A tyrosine on a helix of the bacterial ribosomal silencing factor RsfS lay where the heavy chain (HC) and light chain (LC) of an antibody Fv met, touched by the third loop of each.

Target sequence: MKKKISLKAAISKKAMNISLLDLRGFSNFTDYFLIMSGSSDRHTQAIAQEILTKMKEHGYSPIGIEGFNQGHWILLDYGDLVIHIFFEPIRAYYDLEGLWIEVPRIDWQKLYSLKGED

Starting Fv: VH: QVQLQESGPGLVKPSETLSLTCTVSGFLMIYYLWHWVRQAPGKGLEWLGVIIALGSTKYNTPFTSRLTISVDTSKNQFSLKLSSVTAADTAVYYCARQLAFVIDHWGQGTLVTVSS VL: EIVLTQSPDFQSVTPKEKVTITCRASQSIMDLLHWYQQKPDQSPKLLIKHATTLVSGIPSRFSGSGSGTDFTLTINSLEAEDAATYYCQQSLRLPFTFGQGTKLEIK

This is the structural model for those sequences.
Amino acid sequence: MKKKISLKAAISKKAMNISLLDLRGFSNFTDYFLIMSGSSDRHTQAIAQEILTKMKEHGYSPIGIEGFNQGHWILLDYGDLVIHIFFEPIRAYYDLEGLWIEVPRIDWQKLYSLKGED
Amino acid sequence: QVQLQESGPGLVKPSETLSLTCTVSGFLMIYYLWHWVRQAPGKGLEWLGVIIALGSTKYNTPFTSRLTISVDTSKNQFSLKLSSVTAADTAVYYCARQLAFVIDHWGQGTLVTVSS
Amino acid sequence: EIVLTQSPDFQSVTPKEKVTITCRASQSIMDLLHWYQQKPDQSPKLLIKHATTLVSGIPSRFSGSGSGTDFTLTINSLEAEDAATYYCQQSLRLPFTFGQGTKLEIK
Repeated sequence: MKKKISLKAAISKKAMNISLLDLRGFSNFTDYFLIMSGSSDRHTQAIAQEILTKMKEHGYSPIGIEGFNQGHWILLDYGDLVIHIFFEPIRAYYDLEGLWIEVPRIDWQKLYSLKGED
Repeated sequence: QVQLQESGPGLVKPSETLSLTCTVSGFLMIYYLWHWVRQAPGKGLEWLGVIIALGSTKYNTPFTSRLTISVDTSKNQFSLKLSSVTAADTAVYYCARQLAFVIDHWGQGTLVTVSS
Repeated sequence: EIVLTQSPDFQSVTPKEKVTITCRASQSIMDLLHWYQQKPDQSPKLLIKHATTLVSGIPSRFSGSGSGTDFTLTINSLEAEDAATYYCQQSLRLPFTFGQGTKLEIK
């Protein structure tokens, strides 16, 4: 449910380079990382705000928000889902694929198209 | 409150392996990046490497052949091994936590002396 | 790698004076520059994040400015407890790099 709501919100604001990481085999405290990019600090903020708005409409509030004011790396912590929104050039510098290469990815496009899942 | 505590031998012989452990108070290692940084006596800070809770690492280029960083989330610990040490590796070693783009917490540091 | 050059390396200052420390990056790092204070035999302590944002609990006499390649840490009215070494650090890309440090002493 949280994954589909946040994906729909992100896509509606044209979030780029979306990856959904399955942490269930590696963590007892969160199940998923949802990683995406914006083209500017204002774009990342717009994506984050839409996610916050749509999640609240479904009764979900974050337990933590970091980096929103700068817009370079925004973290939205929903407990079992942690959302990372990067300014795209910065994401490339950190080589996030190399840091999280061992984590299974979920085909988020199939998840996005399914109804009643999550 | 988050606290980081380095532990390990303070004296290591040349050519041997320096081994340190950082114990993290808390259980949310998955949300952060975990760093090792060192400081030779009277010198500046030198970044060694980073690990995420899932085991992936990045090392500073001069150390890639000698440095191993590992993590044990069940113990809330991450560790450093530096092989083939010389006197140049004498330093205070810090573990540190990164949230987003900021290192926001440092351990107290532990001095490791490399001497015969 | 991104080189950070601080100026001055050392400064002896009188209490209540304004102190300015600069940090220059070898390439643009946007606002991903952070300032740390390190007192003798202590670990670094974060003062300013993202070039300008004062960390909670840090006295308001500390401020930061700049973006791109040129950054400044300012102590508006120096106090004796501010005697320390100050480092800038960039987090734009790995490896993280630090300036060489600026040592402040009280006259």

All structures and outcomes reported here were computed, and remain plausible predictions untested by experiment. Numbering is sequential along each chain; binder residues carry HC or LC, and unprefixed residues are the target's. Each candidate was built on and compared with the template, the best design up to that point.

Changing M to V at LC position 30 and D to P at LC position 31 was predicted to be deleterious. In CDR-L1, the methionine had rested against H72, F87 and I90, while the aspartate hydrogen-bonded to H72. Proline could not supply that side-chain bond, but no reliable pose emerged to confirm a cause.

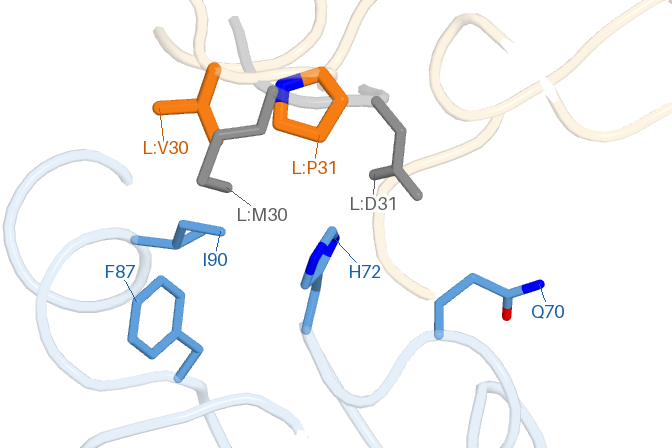
LC M30 to V and D31 to P near H72, F87 and I90, with old side chains gray, new ones orange and target residues blue. Here and below, any dashes link polar atoms that lie close in one sampled model; a bond that most other predictions lack is treated as absent in the text.

A to W at HC position 100 ranked worse. This CDR-H3 alanine had sat against W73, possibly leaving too little room for an indole, although the new complex could not be modelled with confidence.

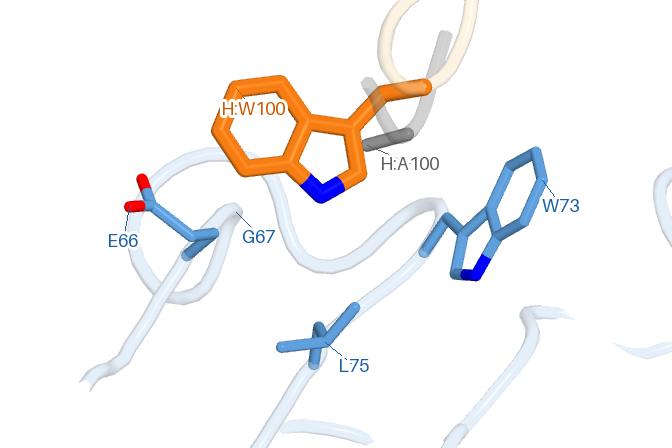
HC A100 to W beside E66, W73 and L75.

L to F at LC position 92 was predicted to be neutral and was not kept. Both side chains leaned on Y93 from CDR-L3, and the ring found no additional partner.

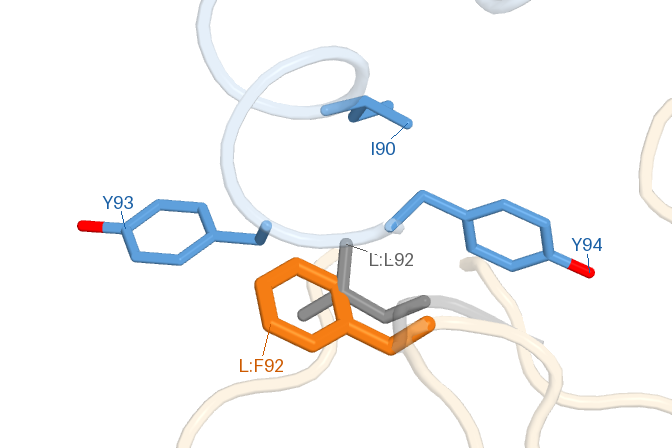
LC L92 to F near I90, Y93 and Y94.

D to I at LC position 31, with F to E at LC position 96, underperformed in silico. The pair removed a hydrogen-bonding partner for H72 and replaced a ring against Y94 with a charge. Either could have been costly, but the resulting pose was uncertain.

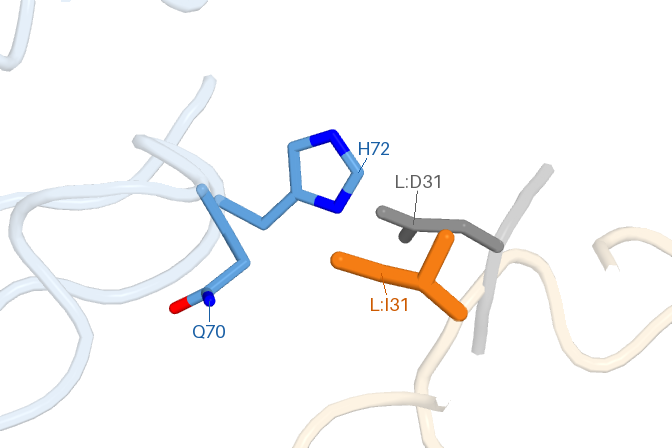
LC D31 to I beside Q70 and H72.

A to W at HC position 100, combined with L to K at LC position 92, was predicted to impair binding. The original residues had touched W73 and Y93, respectively. No dependable pose was obtained, and since the tryptophan was unfavorable alone, the lysine's effect remained unknown.

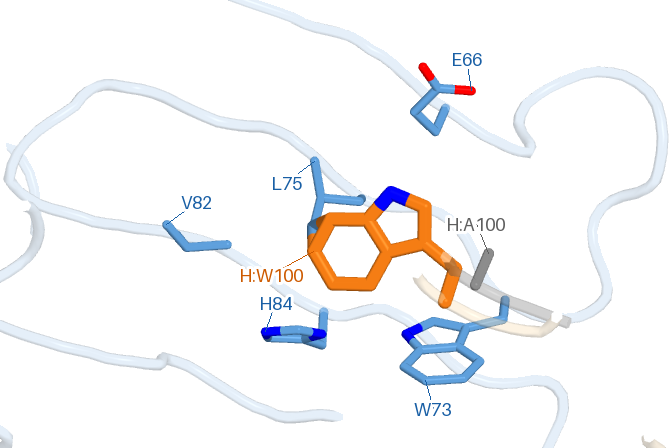
HC A100 to W among W73, L75 and V82.

F to Y at LC position 96 left the ranking about level, and the template stood. The tyrosine did not maintain the phenylalanine's contact with Y94, and the LC S91 backbone lost its hydrogen bond to that residue. These losses did not explain the neutral result.

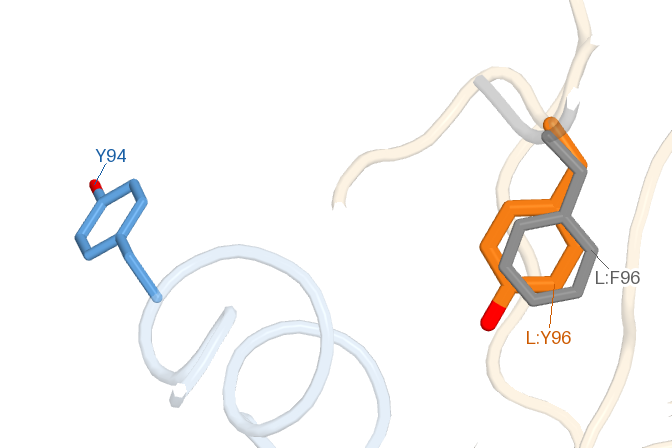
LC F96 to Y beside Y94.

L to F at both HC position 54 and LC position 94 ranked better, giving a new template. In CDR-H2, HC F54 kept the leucine's hydrophobic partners, L23, F26 and V103, while LC F94 reached Y94, where leucine had made no stable contact. Added aromatic surface at either site may have helped.

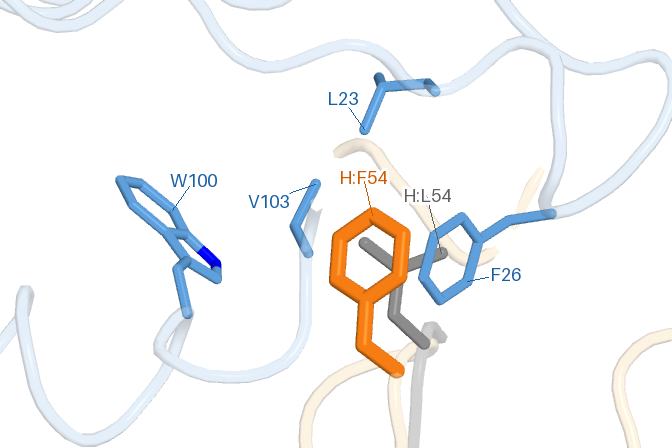
HC L54 to F among L23, F26, W100 and V103.

With F to L at HC position 101, predicted affinity was far higher, and the change was carried forward. This CDR-H3 residue retained H72, W73 and Y94, though not I90 in this model. Meanwhile HC L33 gained contact with Y94 and LC L32 with H72, suggesting that the smaller side chain let neighboring loops settle closer.

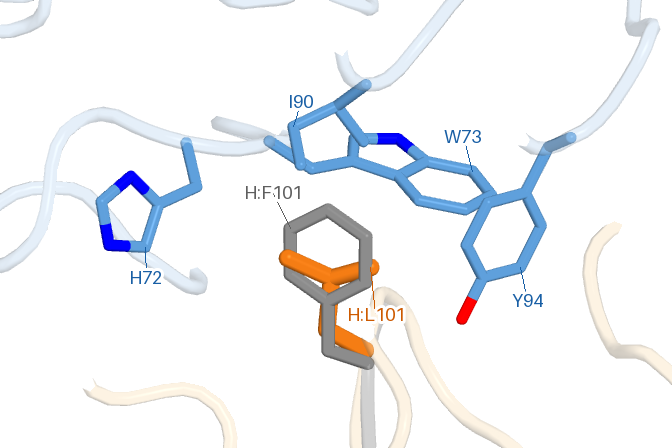
HC F101 to L among H72, W73, I90 and Y94.

R to K at LC position 93 was neutral in silico and was not adopted. Either long, basic side chain lay against Y93.

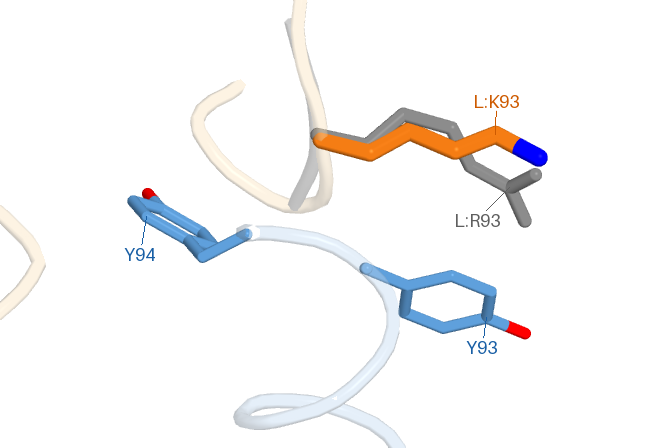
LC R93 to K near Y93 and Y94.

L to G at HC position 101 lowered predicted affinity. Where leucine had nestled among H72, W73 and Y94, glycine only grazed the latter two, and LC M30 parted from H72. New contacts of HC Y31 with D77 and HC L33 with W73 evidently did not compensate. The aromatic cluster seemed to favor an intermediate side chain.

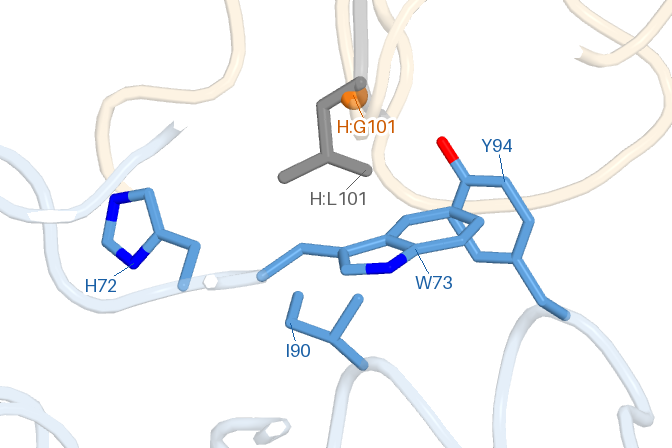
HC L101 to G among H72, W73, I90 and Y94.

D to E at LC position 31 ranked about the same, so aspartate stayed. The longer acid preserved both the hydrogen bond and the packing with H72.

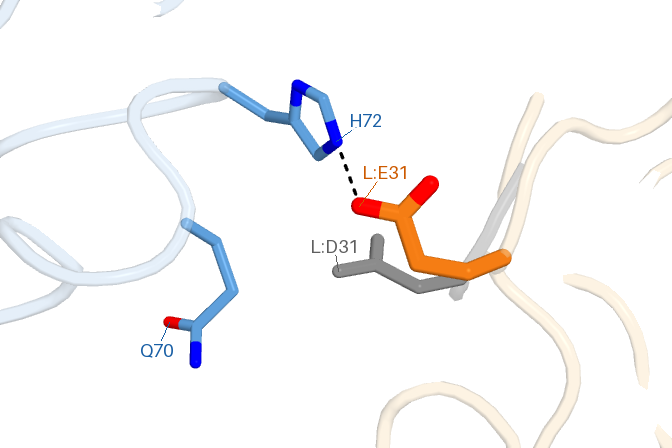
LC D31 to E beside Q70 and H72.

Y to L at HC position 31, with I to T at HC position 52, was predicted to improve binding, and both entered the template. In CDR-H1, the tyrosine had by then rested on F33, whereas leucine met V82. The isoleucine had touched L99 and W100; threonine kept L99 and hydrogen-bonded to its backbone, while HC S56 gained a bond to the G98 backbone. A small hydroxyl-bearing residue plausibly suited this accessible main chain, although neither change was tested alone.

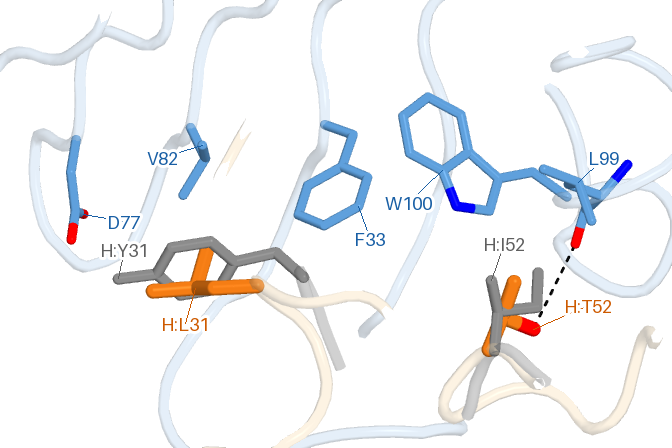
HC Y31 to L and I52 to T near F33, V82, L99 and W100.

F to L at HC position 54, with Q to S at HC position 98, ranked far worse. The phenylalanine had spanned L23, F26, F33, W100 and V103, of which leucine retained only F26. Serine, presumably too short, lost the glutamine's hydrogen bond to Y94. Also gone were the contacts of HC I30 with T30 and HC L33 with Y94, and the bond from HC T52 to L99. This suggested a broad loosening that could not be assigned to one change.

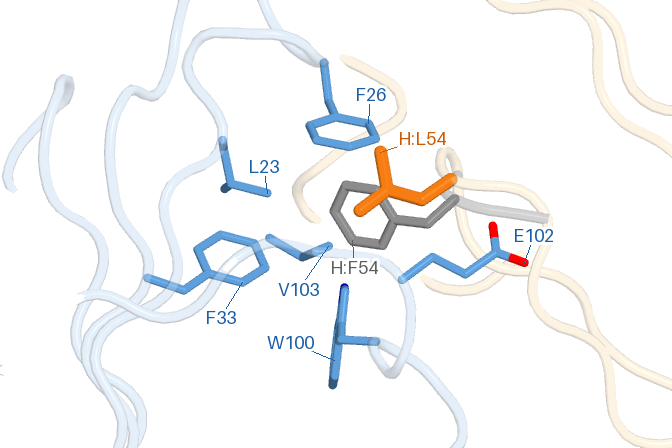
HC F54 to L among L23, F26, F33, W100 and V103.

L to N at HC position 28, with D to Q at LC position 31, was predicted to be neutral and was set aside. Asparagine stayed against F29 and added a hydrogen bond to T30, and HC I30 reached S27. Glutamine, however, disengaged from H72, as did LC M30, so gains and losses may have cancelled.

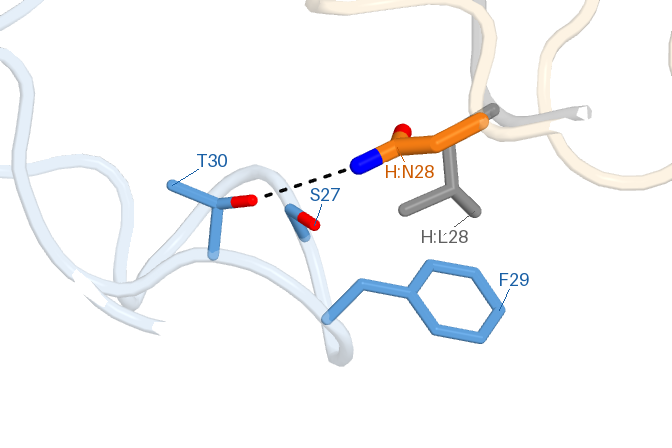
HC L28 to N beside S27, F29 and T30.

L to Q at LC position 32 left predicted affinity essentially unchanged, and leucine was retained. A hydrogen bond to H72 replaced nonpolar contact with it, while LC D31 stopped packing there, apparently an even exchange.

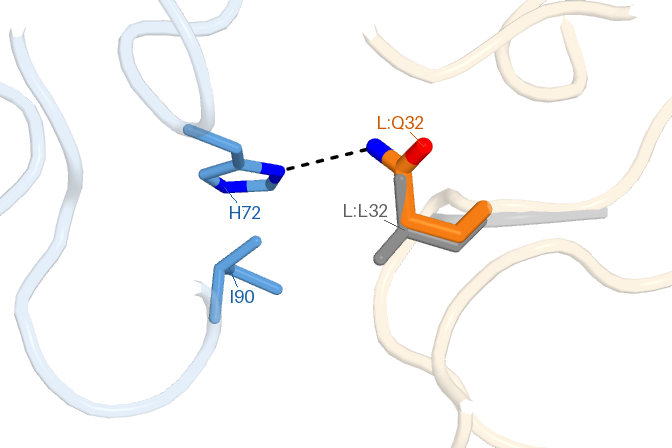
LC L32 to Q near H72 and I90.

The best design overall carried HC L31, HC T52, HC F54, HC L101 and LC F94. It ranked far better than the start, and its interface was modelled with confidence.

Final Fv: VH: QVQLQESGPGLVKPSETLSLTCTVSGFLMILYLWHWVRQAPGKGLEWLGVITAFGSTKYNTPFTSRLTISVDTSKNQFSLKLSSVTAADTAVYYCARQLALVIDHWGQGTLVTVSS VL: EIVLTQSPDFQSVTPKEKVTITCRASQSIMDLLHWYQQKPDQSPKLLIKHATTLVSGIPSRFSGSGSGTDFTLTINSLEAEDAATYYCQQSLRFPFTFGQGTKLEIK

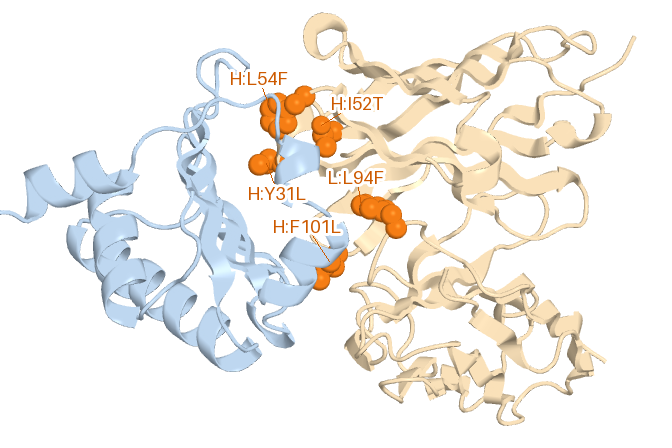
The final complex, with the target pale blue, the binder pale orange and side chains that differ from the start as orange spheres.

Taken together, the predictions favored a binder that filled two hydrophobic regions of RsfS. The patch formed by L23, F26, F33, W100 and V103 appeared to suit an aromatic ring at HC position 54. Nearby, hydroxyl-bearing HC T52 and HC S56 bonded to the target backbone, HC K58 paired with D95, and HC L31 covered V82. The cluster of H72, W73 and Y94 favored leucine at HC position 101 beside a small residue at HC position 100, with Y94 further held by LC F94, LC F96 and a hydrogen bond from HC Q98.

Conservative changes were tolerated at LC positions 31, 92, 93 and 96. The predictions argued against tryptophan at HC position 100, phenylalanine or glycine at HC position 101, and shortening HC F54 and HC Q98 together. Proline or isoleucine at LC position 31, valine at LC position 30 and glutamate at LC position 96 also warranted caution, though that evidence came only from paired changes.